Minibinder design against an Actinomycetes response regulator

The target was a response regulator from an Actinomycetes bacterium.

Target sequence: MTIRVADIGRDPRGSASTSASRQQMLKNGVVTQTALRVILVDDHSGFRAAVQSLLALDEQFAVIASTDSAESALEIISRAVHDHEAPPDLVVMDVNMAGMNGMVGAARMVAEHPGVKVVLCSTSPLSQLPPLPRHDDITFVSKDSIDPDALREWASRQRA

Starting binder: KKKDKDKNDKKIEKIYEKMIDFLESMEGTKNEPKKKKIIQYLKNMDYNEVSFETLKIAFKALEYFFEKYGGDNGPEELKELKKILQ

Computed backbone of the complex, before any changes:
Amino acid sequence: MTIRVADIGRDPRGSASTSASRQQMLKNGVVTQTALRVILVDDHSGFRAAVQSLLALDEQFAVIASTDSAESALEIISRAVHDHEAPPDLVVMDVNMAGMNGMVGAARMVAEHPGVKVVLCSTSPLSQLPPLPRHDDITFVSKDSIDPDALREWASRQRA
Amino acid sequence: KKKDKDKNDKKIEKIYEKMIDFLESMEGTKNEPKKKKIIQYLKNMDYNEVSFETLKIAFKALEYFFEKYGGDNGPEELKELKKILQ
């Protein structure tokens, strides 16, 4: 689900200035007005609810979809792009799922949708997993180490 | 196998209920809408699908909320929950 484009540009209290002048912000200084759009992917609904609770406390995140498979996440992203909507900024995705493995899903997402960043998550230590797909837009975090500030910093990182 | 799972599920459920009780017992919080939203997310979890790792993430949300919006009571209860979750 994307942001309501038609509603964003219209505000009864300030509609006369719907050219809603952006704050005189530096490119990196545009704070809080641009929430990171996140898709959560995990076949365990409890994990998705927990991460959604954590991210909901931070106005810099908007969880736009929560789904139980990499296939469903890919479909959501492809449909949004087909409808000329923005893809997500960040996908937080479990590695070990029934069906498409999260590493395969991550590789496909970054290849098919430039600009999408993927954080792979697992309860298994990274040393017990196959090597991550090699891509600047894919990283790994242990499920017990998910931290909104770290996610924000990494997801906001521009290509060097 | 069965007995270990049942004991673990009961432990997880108890910790989870304590987290919700803690949030509901907070008075005078600065952001009641966010508190209610967090409580709603936690109550919608399926205890049979909740792992210990999931509880650690839910506890992070609780700590973050307390630091940002909490009232005066709670630090001792948070410390006890943190010890259980390590």
């Amino acid at each position: 689900m994307t942001i309501r484009v038609a509603d964003i540009g219209r505000d009864p209290r300030g509609s006369a200035s719907t050219s809603a002048s952006r704050q005189q912000m530096l490119k990196n200084g545009v704070v809080t007005q641009t929430a990171l759009r996140v898709i959560l992917v995990d076949d365990h609904s409890g994990f998705r609810a927990a991460v959604q609770s954590l991210l909901a406390l931070d106005e810099q995140f908007a969880v736009i979809a929560s789904t139980d498979s990499a296939e469903s996440a890919l479909e959501i992203i492809s449909r949004a792009v087909h409808d000329h909507e923005a893809p997500p900024d960040l996908v937080v995705m479990d590695v070990n799922m029934a069906g498409m493995n999260g590493m395969v899903g991550a590789a496909r997402m970054v290849a098919e949708h430039p600009g999408v960043k993927v954080v792979l998550c697992s309860t298994s230590p990274l040393s017990q997993l196959p090597p991550l797909p090699r891509h600047d837009d894919i990283t790994f975090v242990s499920k017990d180490s998910i931290d909104p500030d770290a996610l924000r910093e990494w997801a906001s990182r521009q290509r060097a | 196998k069965k007995k270990d799972k049942d004991k673990n599920d009961k432990k997880i459920e108890k910790i989870y209920e304590k987290m919700i009780d803690f949030l509901e017992s907070m008075e005078g919080t600065k952001n009641e809408p966010k508190k209610k939203k967090i409580i709603q997310y936690l109550k919608n979890m399926d205890y049979n699908e909740v792992s210990f790792e999931t509880l650690k993430i839910a506890f992070k949300a609780l700590e973050y909320f307390f630091e940002k919006y909490g009232g005066d009571n709670g630090p001792e209860e948070l410390k006890e929950l943190k010890k259980i979750l390590q």

All structures and binding outcomes here were computed predictions, not measurements.

Round 1 made I38E and L42A in binder helix 2. Predicted affinity declined from the starting design, which remained the incumbent. Neither design had a reliable pose, so contacts could not explain the result, though replacing two large hydrophobic side chains may have loosened the binder's fold.

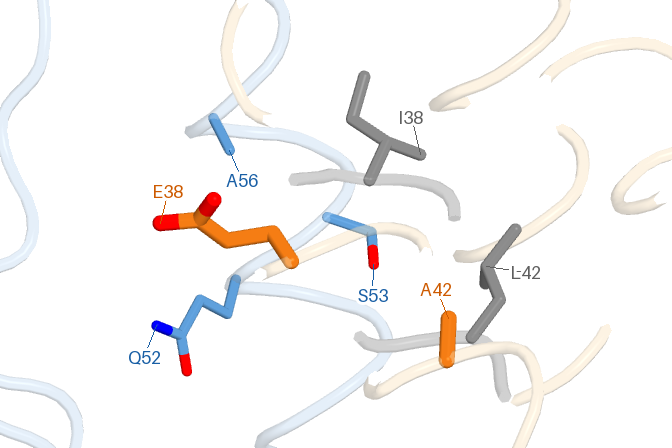
I38E and L42A near target Q52, S53 and A56, with the old binder overlaid on the new pose (old side chains gray, new orange, target residues blue). These views use one predicted model apiece and draw its polar contacts as dashes; some don't hold up in repeat predictions, and the text doesn't count them.

Round 2 placed I38L and L42Y at the same positions. The pair shifted modelled binding very favorably and was kept. The binder now had a defined pose, yet neither new residue held a consistent target contact. The benefit may have been indirect, perhaps through how helix 2 sat within the binder.

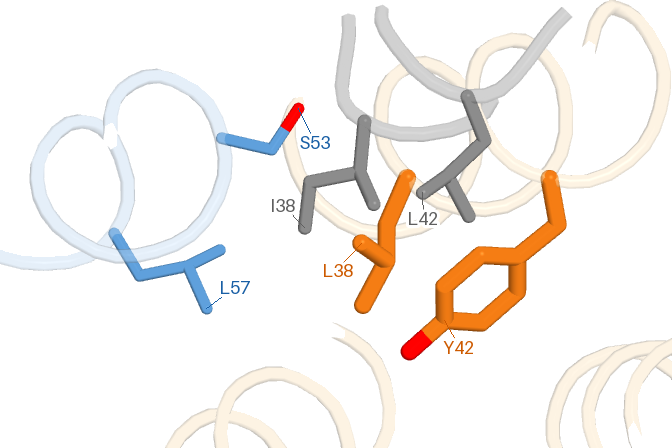
I38L and L42Y beside target S53 and L57.

Round 3 combined K34E in helix 2 with K56R in helix 3. The expected effect was much weaker binding, and both were discarded. Binder E34 still lay against target L57 but lacked lysine's hydrogen bond to the target A56 backbone, plausibly because a carboxylate cannot donate to a carbonyl. Binder R56 preserved the salt bridge to target D144 with less packing. Binder K60, Y64 and Y69 also lost polar contacts.

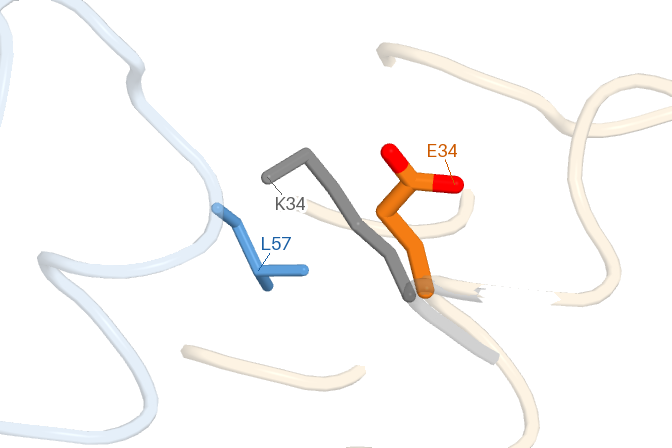
K34E near target L57, with the old binder overlaid on the new pose.

Round 4 tried E53S and I57Y in helix 3. Predicted affinity fell far below the incumbent's. Binder E53 had rested against target F47, T123 and K143, while I57 had occupied a hydrophobic patch of target F47, A50, V51, L54 and I146. The variant could not be placed reliably. Tyrosine may have crowded the patch, or serine may have been too small to replace glutamate.

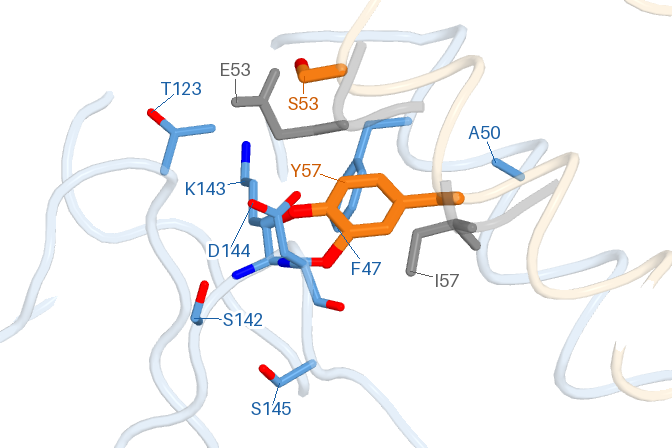
I57Y and E53S with target F47, A50, T123 and K143.

Round 5 introduced E53D, K56A, A61F and Y69W along helix 3. Together they shifted computed binding very unfavorably. Besides the packing at position 53, the original residues had supplied a salt bridge to target D144, contact with target L54 and a hydrogen bond to the target L57 backbone. No dependable pose remained, and no single mutation could be blamed.

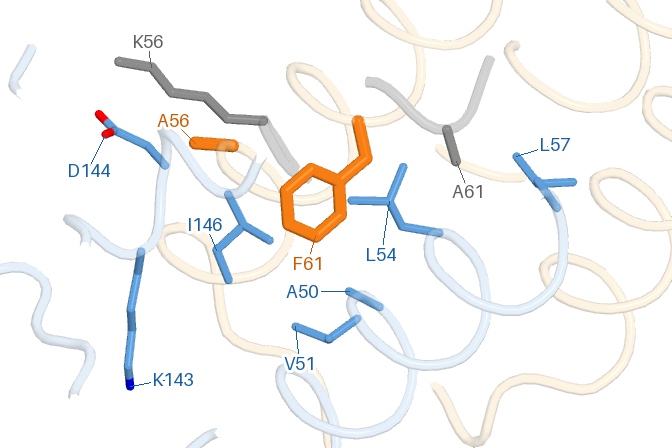
A61F and K56A with target L54, L57, K143 and D144.

Round 6 made E53S, K60L, A61L and F65Y. Binding was expected to become much weaker, so the incumbent stood. Binder K60 had touched target L54 and formed a salt bridge with target D147, while binder A61 and F65 had met target L54 and L57, respectively. The pose became uncertain, possibly through lost charge pairing or added bulk on the binding face.

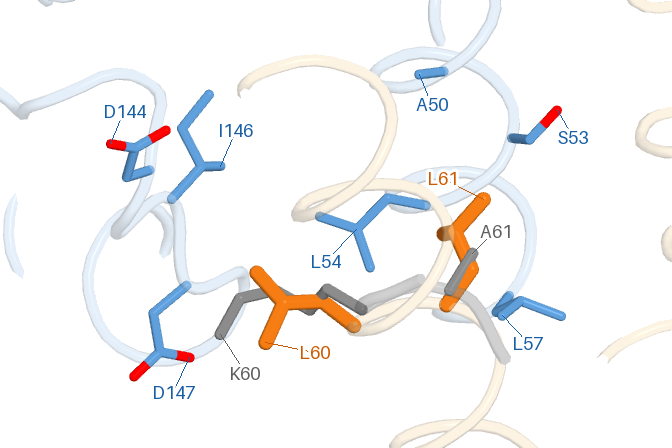
K60L and A61L with target L54, L57, I146 and D147.

Round 7 tested A58V and A61V in helix 3. Predicted affinity showed no clear departure from the incumbent, which was retained. Binder position 58 only grazed target A50 either way, while V61 reached target L57 as well as L54. The pose shifted: binder Y42 gained a hydrogen bond to target S53, and binder K60 lost its salt bridge. Gains and losses may have cancelled.

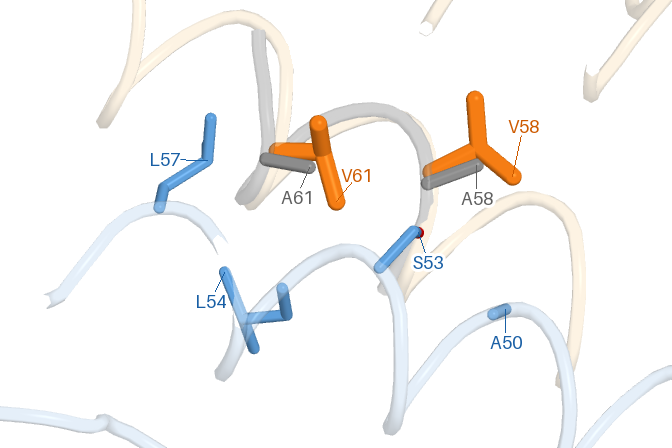
A61V and A58V with target A50, S53, L54 and L57.

Round 8 placed Y41L alone in helix 2. It moved modelled binding sharply downward. Binder Y41 had covered target A49, A50 and S53 and hydrogen-bonded to the A50 backbone, whereas leucine touched only A49. Lacking both ring and hydroxyl, leucine seemed a poorer match for this stretch of small target side chains.

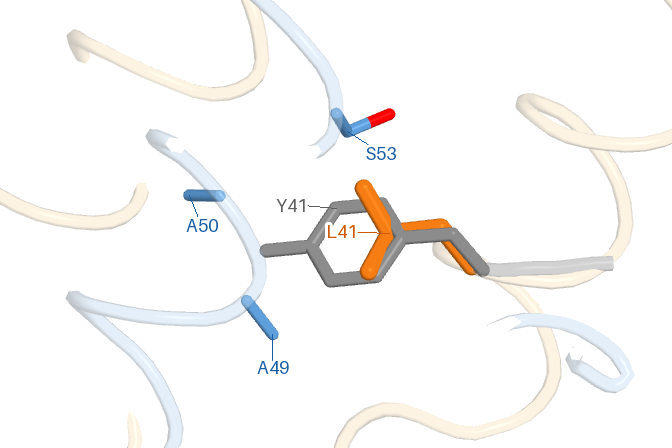
Y41L near target A49, A50 and S53, with the old binder overlaid on the new pose.

Round 9 paired Y41I with K60F. The predicted effect was much weaker binding. Of tyrosine's partners, binder I41 kept only target S53. Binder F60 still lay against target L54 and D147 but had no charge to pair with the aspartate. Either loss could have contributed.

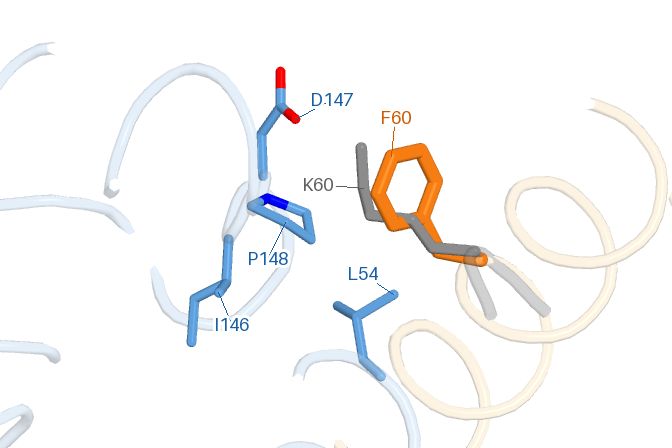
K60F with target L54, I146, D147 and P148.

Round 10 made E53T in helix 3. Predicted affinity improved, and this design became the incumbent. Binder T53 met target F47, T123 and K143, just as glutamate had, so the contacts did not explain the gain. A compact, uncharged side chain may have been easier to bury beside the target's aromatic ring.

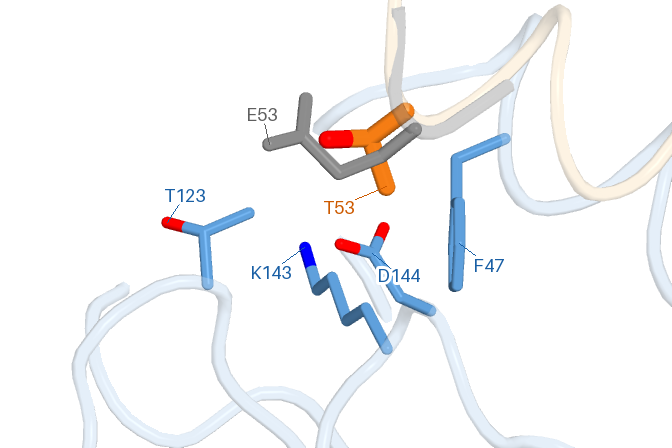
E53T with target F47, T123, K143 and D144.

Round 11 introduced K34V, T54F, A61N and Y69W. In the incumbent they shifted computed binding very unfavorably. Binder K34, T54 and Y69 had hydrogen-bonded to the target backbone at A56, F47 and L57, respectively, and binder A61 had faced target L54. The variant had no trustworthy pose. Replacing those donors, or setting a polar amide against leucine, could have been responsible.

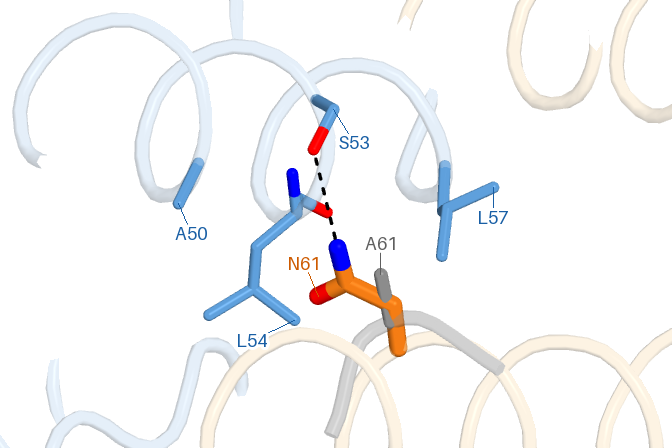
A61N with target A50, S53, L54 and L57.

Round 12 tried E76K in helix 4. Binding was expected to be neither stronger nor weaker, and the mutation was not kept. Neither side chain engaged the target consistently, which probably explained why the charge reversal mattered so little.

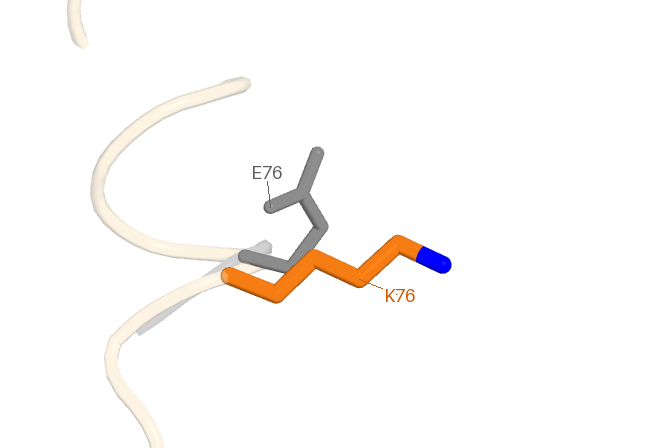
E76K, with no target residue near enough to draw.

Round 13 combined Y41L and I57A. Predicted affinity declined from the incumbent. Binder L41 touched target A49 and A50 but gave up target S53 and the backbone hydrogen bond. Binder A57 reached only target F47, losing A50, V51 and L54, and presumably left the hydrophobic patch underfilled. Its effect could not be separated from that of Y41L.

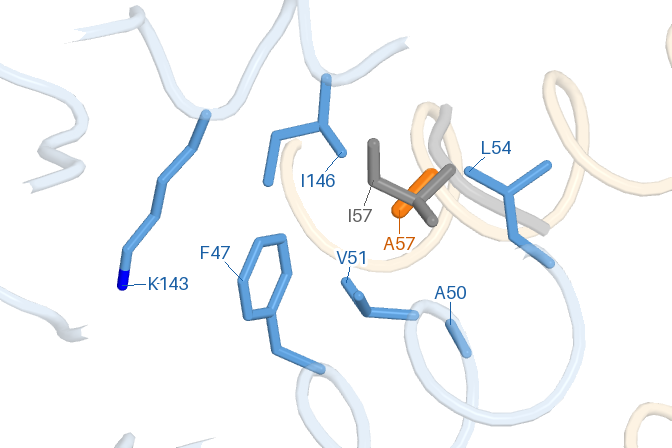
I57A with target F47, A50, V51 and L54.

Round 14 made K37I in helix 2, I57M in helix 3, and K79D and I84L in helix 4. The set shifted modelled binding favorably and was carried forward. Binder M57 kept target F47, A50 and V51 and exchanged L54 for I146, perhaps because its flexible chain could follow the hydrophobic surface. Binder I37 merely brushed target A56, and positions 79 and 84 made no lasting target contact.

Nearby, binder L38 gained contact with target L57, and binder K60 hydrogen-bonded to the target I146 backbone. Binder Y41 moved from target A49 and A50 toward Q52. Methionine was a plausible contributor, but no variant isolated it.

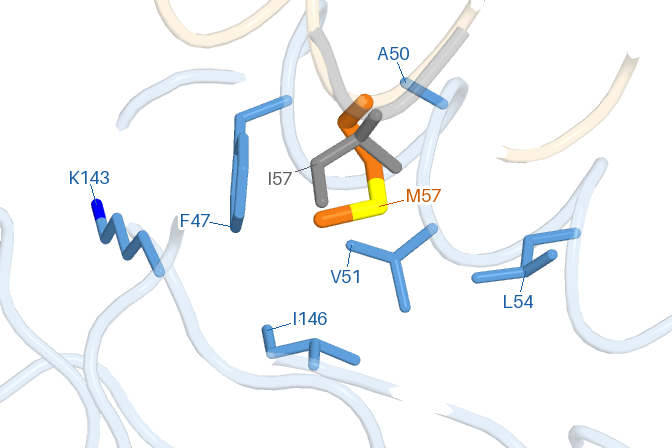
I57M with target F47, A50, V51, L54 and I146.

Round 15 repeated Y41L in this new incumbent. The expected effect was weaker binding. Binder Y41 had lain on target Q52 and S53, while leucine settled on target A49, A50 and S53. Binder K34 also traded its backbone hydrogen bond for a salt bridge to target E59. Tyrosine was preferred here even without its own hydrogen bond to the target, suggesting that the ring's shape mattered.

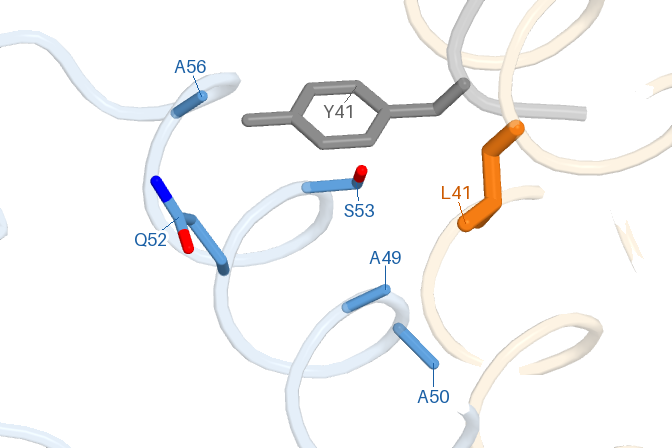
Y41L with target A49, A50, Q52 and S53.

Round 16 tested K2N in helix 1 and D46K in a binder loop. Computed affinity dropped below the incumbent's. Neither position engaged the target steadily before or after, so the cause was unclear. Binder T53 lost packing against target T123 and K143, and binder T54 against target F47, which suggested an indirect disturbance of helix 3.

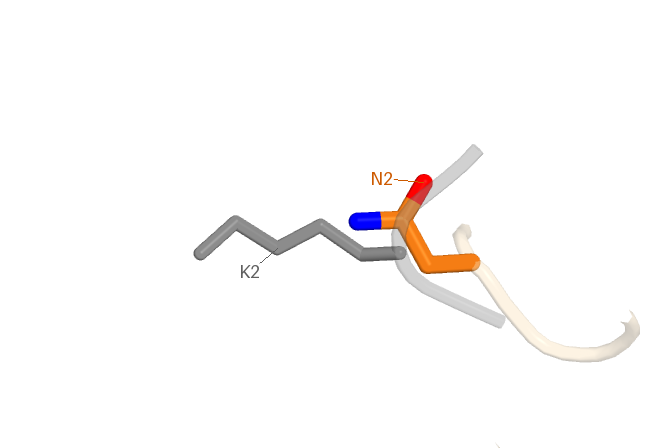
K2N, with no target residue close enough to show.

Round 17 placed K60Y in the incumbent. It shifted predicted binding unfavorably. Binder K60 had hydrogen-bonded to the backbone of target D144 and I146. Tyrosine instead leaned on target I8 and L54 and hydrogen-bonded to target D147, while binder Y64 lost packing against target D58. The new contacts apparently did not make up for a flexible amine able to reach the loop's carbonyls.

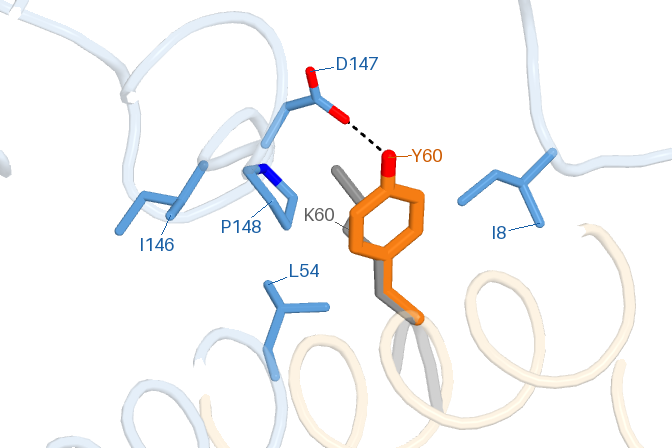
K60Y with target I8, L54, I146 and D147.

Round 18 paired Y41S with T54L. Binding was expected to become much weaker, and both were discarded. Binder S41 scarcely reached target S53. Binder L54 stayed against target G46 and F47 but, having no hydroxyl, lost threonine's hydrogen bond to the F47 backbone. Binder M57 and K60 also lost interactions with target I146. Both mutations may have contributed.

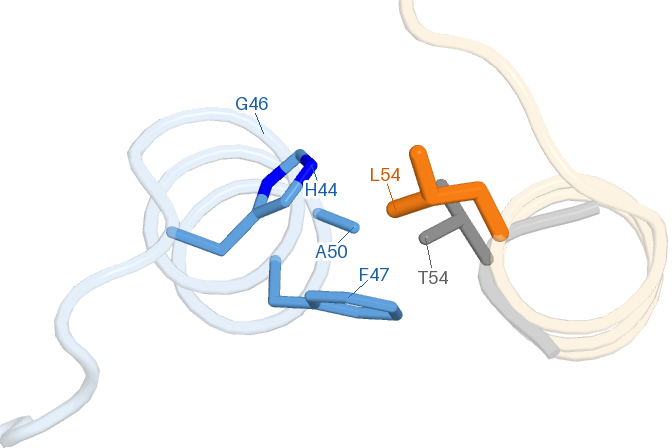
T54L near target H44, G46, F47 and A50, with the old binder overlaid on the new pose.

The best design overall came from round 14 and was predicted to bind far better than the start, with a confidently modelled interface. It carried K37I, I38L, L42Y, E53T, I57M, K79D and I84L.

Final binder: KKKDKDKNDKKIEKIYEKMIDFLESMEGTKNEPKKKILIQYYKNMDYNEVSFTTLKMAFKALEYFFEKYGGDNGPEELDELKKLLQ

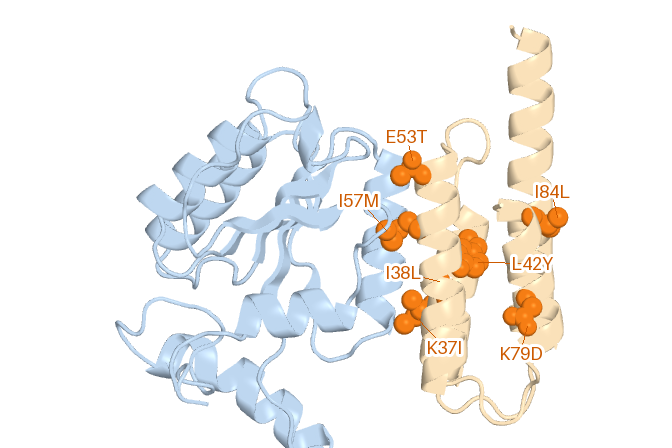
The final complex, with the target pale blue, the binder pale orange and side chains that differ from the start as orange spheres.

The predictions favored a hydrophobic center on binder helix 3, bordered by polar contacts. Threonine suited position 53 beside target F47, and T54 hydrogen-bonded to that residue's backbone. Methionine or isoleucine at binder position 57 covered target F47, A50 and V51, while a small residue at 61, alanine or valine, fitted against target L54. Binder L38, Y64 and F65 gathered around target L57, and tyrosine at 41 lay along target S53. At the edges, binder K34, K60 and Y69 hydrogen-bonded to the target backbone, Y64 bonded to target D58, and binder K56 and K68 paired with target D144 and D149.

The clearest changes to avoid, each predicted to weaken binding on its own, were leucine at binder position 41 and tyrosine at 60. With less certainty, because they were tried only in combinations, the predictions also disfavored replacing the donors at 34 and 54, putting alanine or tyrosine at 57, and putting a bulky or polar side chain at 61.